# Nanobody edits at the interface with a DNA-(apurinic or apyrimidinic site) lyase

The target was a DNA-(apurinic or apyrimidinic site) lyase from Actinomycetota.

Target sequence: MPEGHTIHRLARDMAELAGRRVTATSPQRRFSAEAVDQDTVVDVDAAGKHLLIDTSSDRTVHVHLGMRGKWLRFSPVTGEPMRQVRLRLATDGVAWDLIAPSVCEVLDPAGRDNLVGRLGPDPLRPDADPAEARRRIAAFRGPIGAALLDQGVIAGVGNVFRAEALHACRIAPDRRAGDLTGDELDGLWSTLTRMMATAVEDGRIVTVDAEDHLAVPEDRARRVYKQEACYDCGTPIEVTEIGGRTSYSCPRCQAR

Starting nanobody, numbered sequentially along the chain: EVQLLESGGGLVQPGGSLRLSCAASGRNFSNMSMAWFRQAPGKERELVSEINPKGGTYYADSVKGRFTISRDNSKNTLYLQMNSLKPEDTAVYYCNASEDGPTVMDVYWGQGTLVTVSS

All structures and outcomes were computed from predicted binding interfaces, not measured.

## CDR3 along the target strand

In step 1, with P102L and V104P in the binder's CDR3, the complex was predicted to form far less readily than with the starting design, the first incumbent. P102 had only grazed target K70 and G203, while V104 had rested against target W96. The variant could not be placed reliably. Proline at 104 may have distorted a stretch whose neighbouring residues paired with the target backbone.

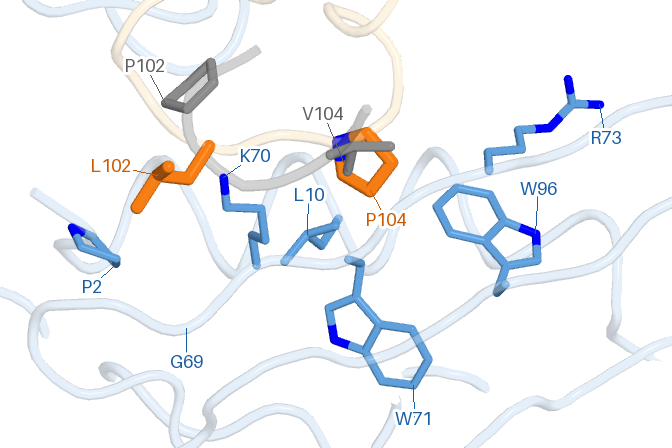
V104P and P102L near target K70, W71 and W96, with old side chains gray, new ones orange and target residues blue. Here and below, any dashes link polar atoms that lie close in one sampled model; the description keeps to bonds found in a majority of the models.

Under G101D, T103M and D106Q in step 2, the modelled interface became much weaker. In the incumbent, the G101 backbone hydrogen-bonded to target K70, T103 lay against target P2 and L65, and D106 formed a salt bridge with target R73. No dependable pose emerged, so the loss could not be assigned to one edit.

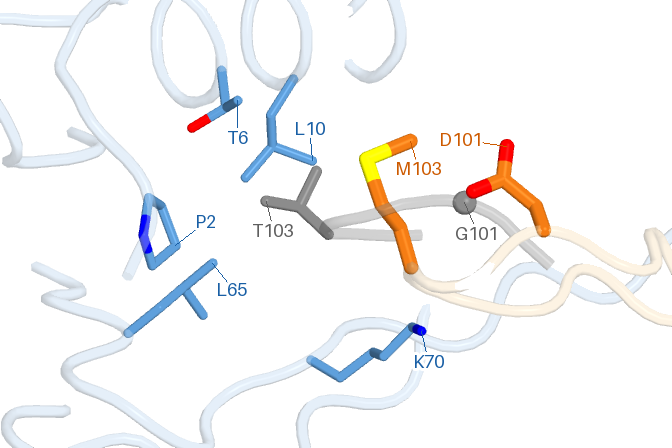
T103M and G101D, overlaid on the earlier design's pose, near target P2, L65 and K70.

The V104W, M105D variant of step 3 was predicted to be a far weaker binder than the incumbent. M105 had paired its backbone with target W71 and R73 and laid its side chain on target L72. The variant's placement was uncertain, but aspartate plausibly made a poor partner for that leucine.

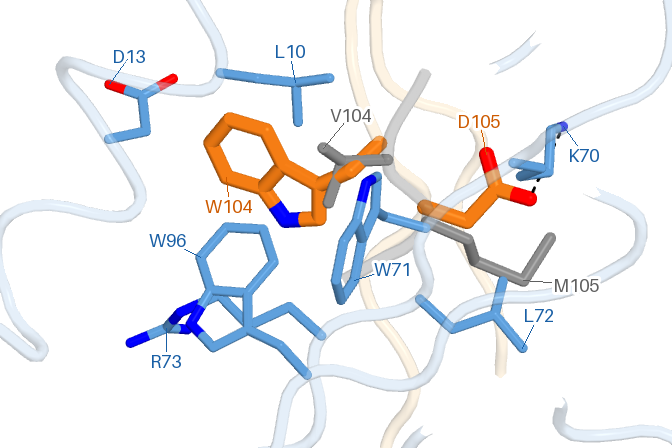
V104W and M105D near target W71, L72, R73 and W96.

## The surface around target W96

In the presence of P102W, V104Y and Y108W in step 4, predicted binding appeared essentially unaffected. Y104 kept valine's contact with target W96, reached target L10, W71 and R73, and hydrogen-bonded to target D13. W102 met target R204 and E218, while W108 lay on target S75 as tyrosine had. However, binder D100 and G101 lost their bonds to target K70. Gains and losses may have cancelled, and the incumbent was retained.

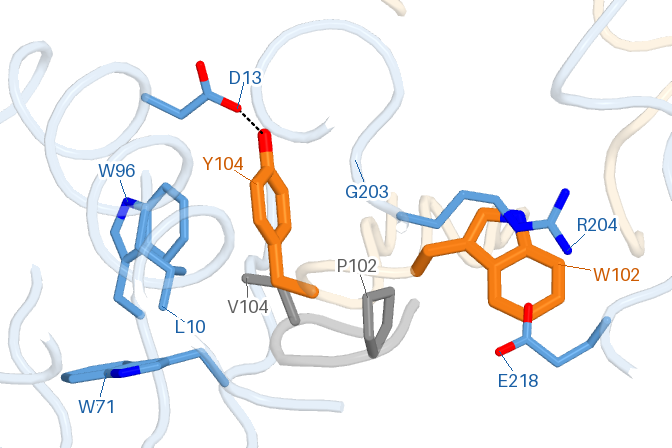
V104Y and P102W with target D13, W96, R204 and E218.

Once V107F and Y108H were introduced in step 5, the nanobody was predicted to become a much weaker binder. V107 had formed backbone hydrogen bonds with target R73 and S75 and touched target F74. The variant had no trustworthy pose. Valine's β-branched side chain favors extended strands, and phenylalanine may have fitted less well, although the effect of replacing Y108 beside target S75 was not separable.

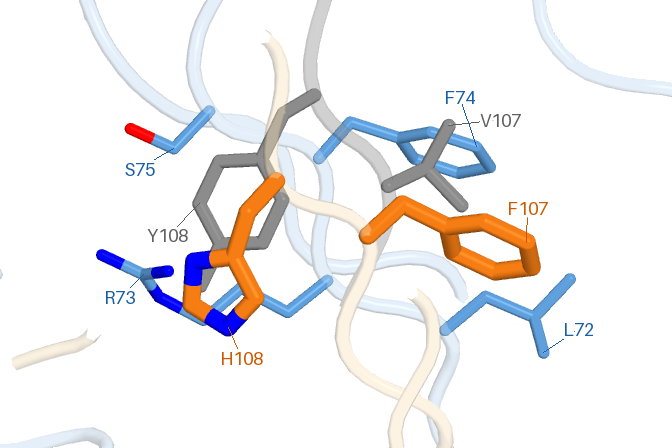
V107F and Y108H beside target R73, F74 and S75.

Computed binding after P102V and V104W in step 6 was far worse than that of the incumbent. No reliable arrangement replaced the contact between V104 and target W96. Tryptophan at 104 had now accompanied large losses in steps 3 and 6, yet tyrosine had been accommodated in step 4, so the position did not appear to exclude aromatic rings as such.

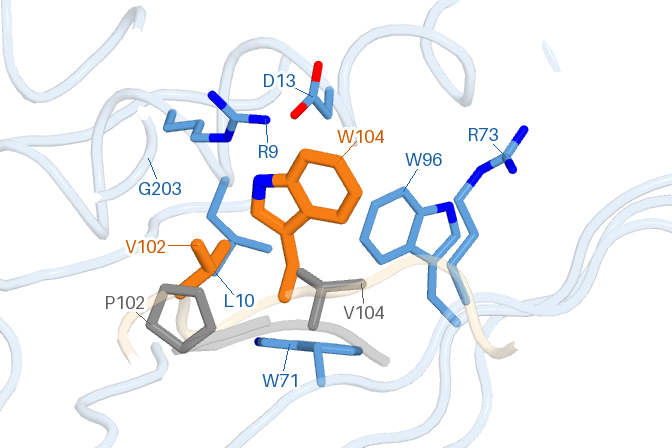
V104W and P102V near target L10, D13, W96 and G203.

With G101S, V104P and D106N in step 7, the complex was expected to form far less readily. The edits removed glycine's flexibility beside target K70 and the charge facing target R73, and the variant could not be positioned with confidence. As in step 1, proline may have disturbed the strand, but it was never tested alone.

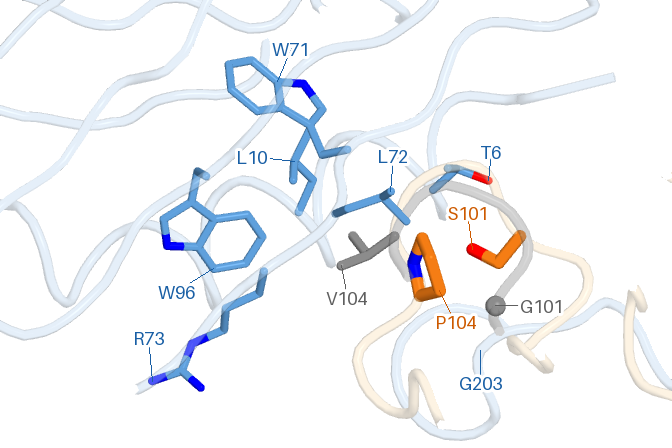
V104P and G101S near target W71, R73, W96 and G203.

## Strand pairing from target W71 to S75

Under M105L and V107A in step 8, the predicted interface became much weaker. M105 and V107 had both joined the backbone pairing while covering target L72 and F74, respectively. No credible pose was obtained. Leucine preserved a sizeable nonpolar side chain, whereas alanine offered less surface and less strand preference, making it the likelier liability.

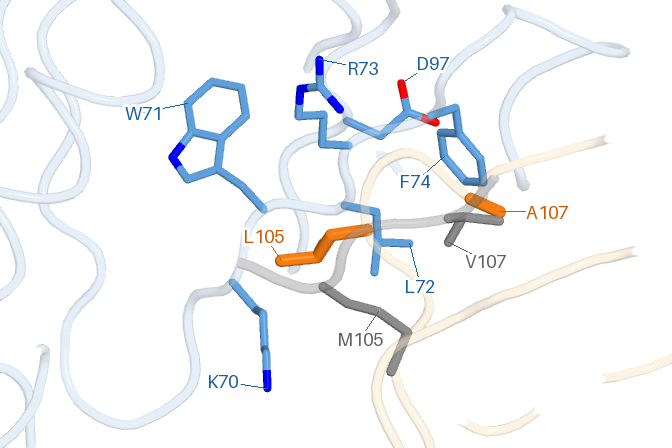
M105L and V107A, overlaid on the earlier design's pose, near target L72, R73 and F74.

The T103V, V107I variant of step 9 was computed to be a weaker binder than the incumbent. The pose moved: V103 touched target L10 instead of P2 and L65, and binder P102 and V104 took over the backbone bonds to target W71. I107 still met target F74 but no longer paired with target R73 and S75. The strand appeared to have slipped out of register, though the contacts did not explain why such conservative edits would move it.

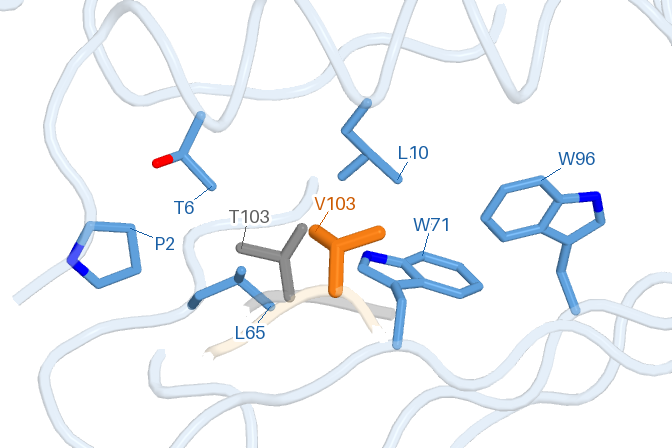
T103V among target P2, L10, L65 and W71.

In the presence of T103W and V107W in step 10, modelled binding appeared greatly diminished, and the variant's position was unresolved. Compact, β-branched residues had occupied these sites, against target P2 and L65 at 103 and target F74 at 107. Indole rings may have been too bulky to let the backbones pair. The starting design remained the incumbent.

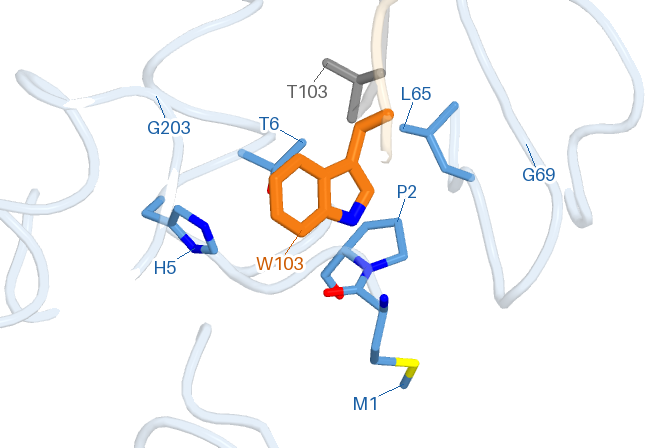
T103W near target P2, H5, T6 and L65.

## The helical face beside the strand

Once P102E and D106W were introduced in step 11, the nanobody was predicted to become a tighter binder. E102 hydrogen-bonded to the backbone of target M1, where proline had offered no polar side chain. W106 gave up the salt bridge to target R73 but lay against target D13, R73 and W96. A broad ring can cover both an arginine and an aromatic neighbour, which may have outweighed the lost charge pair. Although binder M105 lost contact with target L72 and W109 lost its hydrogen bond to target T78, both edits entered the new incumbent.

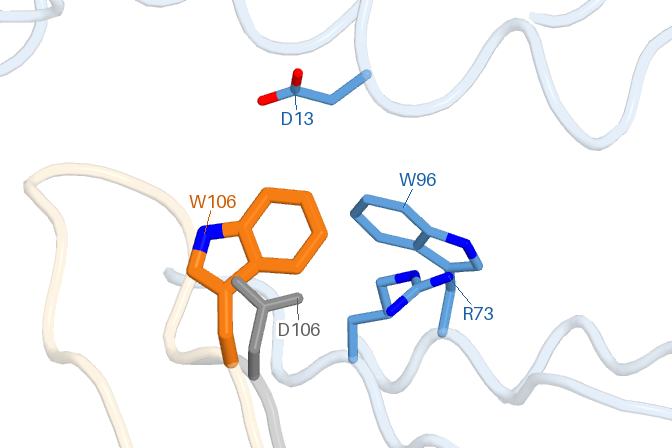
D106W with target D13, R73 and W96.

Predicted binding after G101T and T103V in step 12 was better than that of the incumbent, and both edits were carried forward. T101 preserved the backbone bond to target K70. V103 retained the pairing with target W71 and the contacts with target P2 and L65, and also reached target T6. Binder E102 now hydrogen-bonded to that threonine, and M105 regained target L72. Replacing a hydroxyl with a methyl plausibly suited this largely nonpolar patch, although step 9 suggested that any benefit depended on the surrounding sequence.

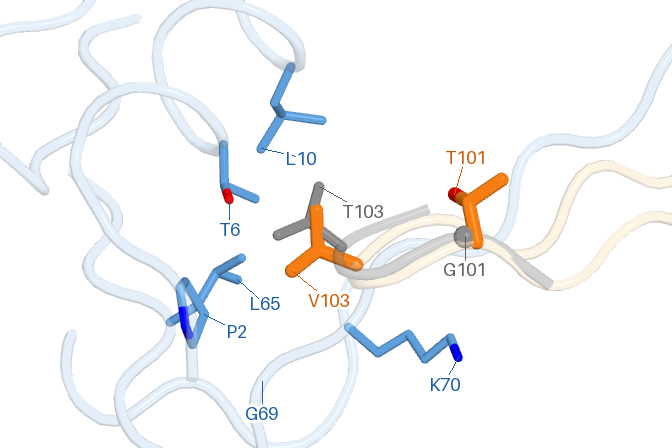
T103V and G101T near target P2, T6, L65 and K70.

With E102Q and W106M in step 13, the complex was predicted to form far less readily, and the incumbent stood. Q102 merely brushed target T6 and K70, losing glutamate's hydrogen bond to T6. M106 still touched target D13 and R73 but no longer reached W96. The charged hydrogen-bond acceptor, the broad ring, or both therefore seemed important.

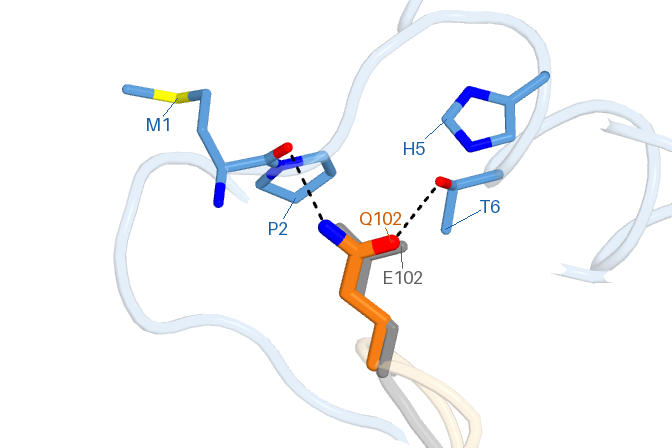
E102Q near target M1, P2, H5 and T6.

## The side chains facing target L72 and F74

Under M105L, V107D and Y108L in step 14, the computed interface became much weaker, and the edits were discarded. D107 formed a salt bridge with target R73 but lost valine's backbone bonds and its contact with target F74. L105 stayed on target L72 while losing its backbone bond to target R73, and L108 made no stable contact. The binder shifted, and its framework residue E1 lost its bonds to target R73 and S75. A charge at 107 may have pulled this end of the strand out of its pairing.

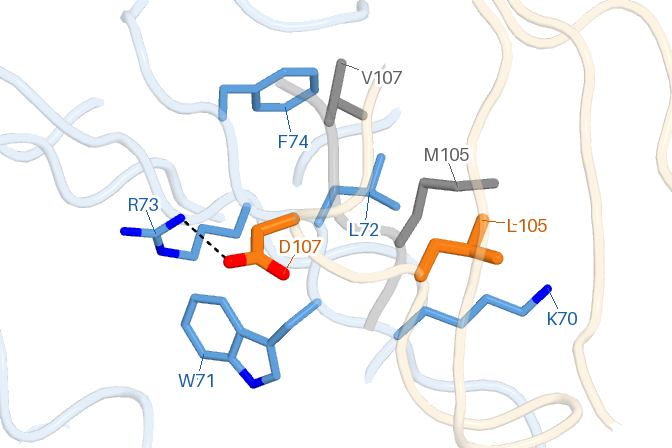
M105L and V107D beside target L72, R73 and F74.

The D100K, M105L, V107I variant of step 15 was predicted to be a stronger binder than the incumbent, which it replaced. L105 and I107 preserved the backbone pairing with target W71, R73 and S75 and the contacts with target L72 and F74. K100 lost aspartate's salt bridge to target K70 and found no lasting partner, while binder E102 gained a hydrogen bond to target H5. A better nonpolar fit was possible, but the largely unchanged contacts did not single out an edit. M105L and V107I had each appeared in poorer variants, so context seemed to matter.

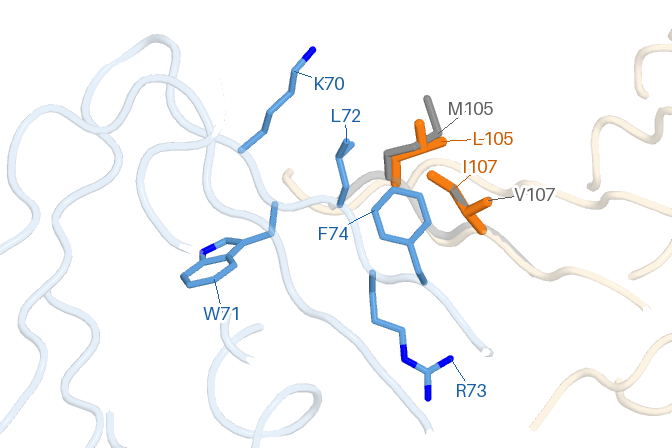
M105L and V107I beside target W71, L72, R73 and F74.

## The interface as a whole

The best design combined D100K, G101T, P102E, T103V, M105L, D106W and V107I. It had a confidently modelled interface and was predicted to bind far better than the starting nanobody.

Final sequence: EVQLLESGGGLVQPGGSLRLSCAASGRNFSNMSMAWFRQAPGKERELVSEINPKGGTYYADSVKGRFTISRDNSKNTLYLQMNSLKPEDTAVYYCNASEKTEVVLWIYWGQGTLVTVSS

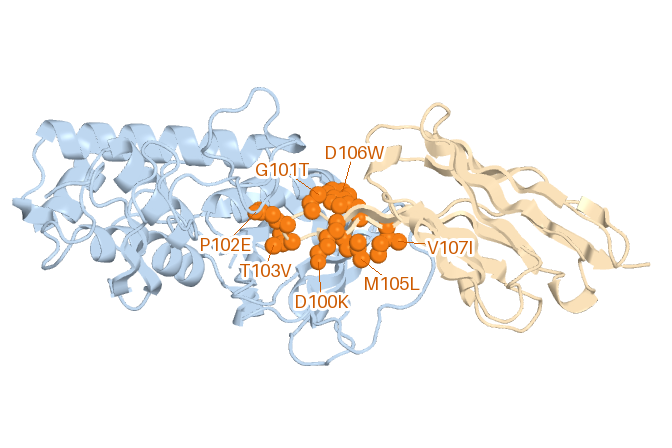
The whole final complex, with the target pale blue, the binder pale orange and side chains that differ from the start as orange spheres.

The predictions favored a binder strand held in register with target W71, R73 and S75 through the backbones of residues 103, 105, 107 and 109. Its preferred side chains were aliphatic: valine at 103 against target T6 and L65, valine at 104 against target W96, leucine or methionine at 105 against target L72, and isoleucine or valine at 107 against target F74. Beside these, the predictions favored tryptophan at 106 across target D13, R73 and W96, and glutamate at 102 hydrogen-bonding to target H5 and T6. Framework E1 retained its bonds to target R73 and S75, but the salt bridges from binder positions 100 and 106 appeared dispensable.

Because edits were always tested in combination, the cautions were inferences. The predictions disfavored variants carrying proline or tryptophan at 104, methionine or tryptophan at 103, aspartate at 105 or 107, and alanine or an aromatic ring at 107. Even conservative edits fared poorly when the strand lost its register.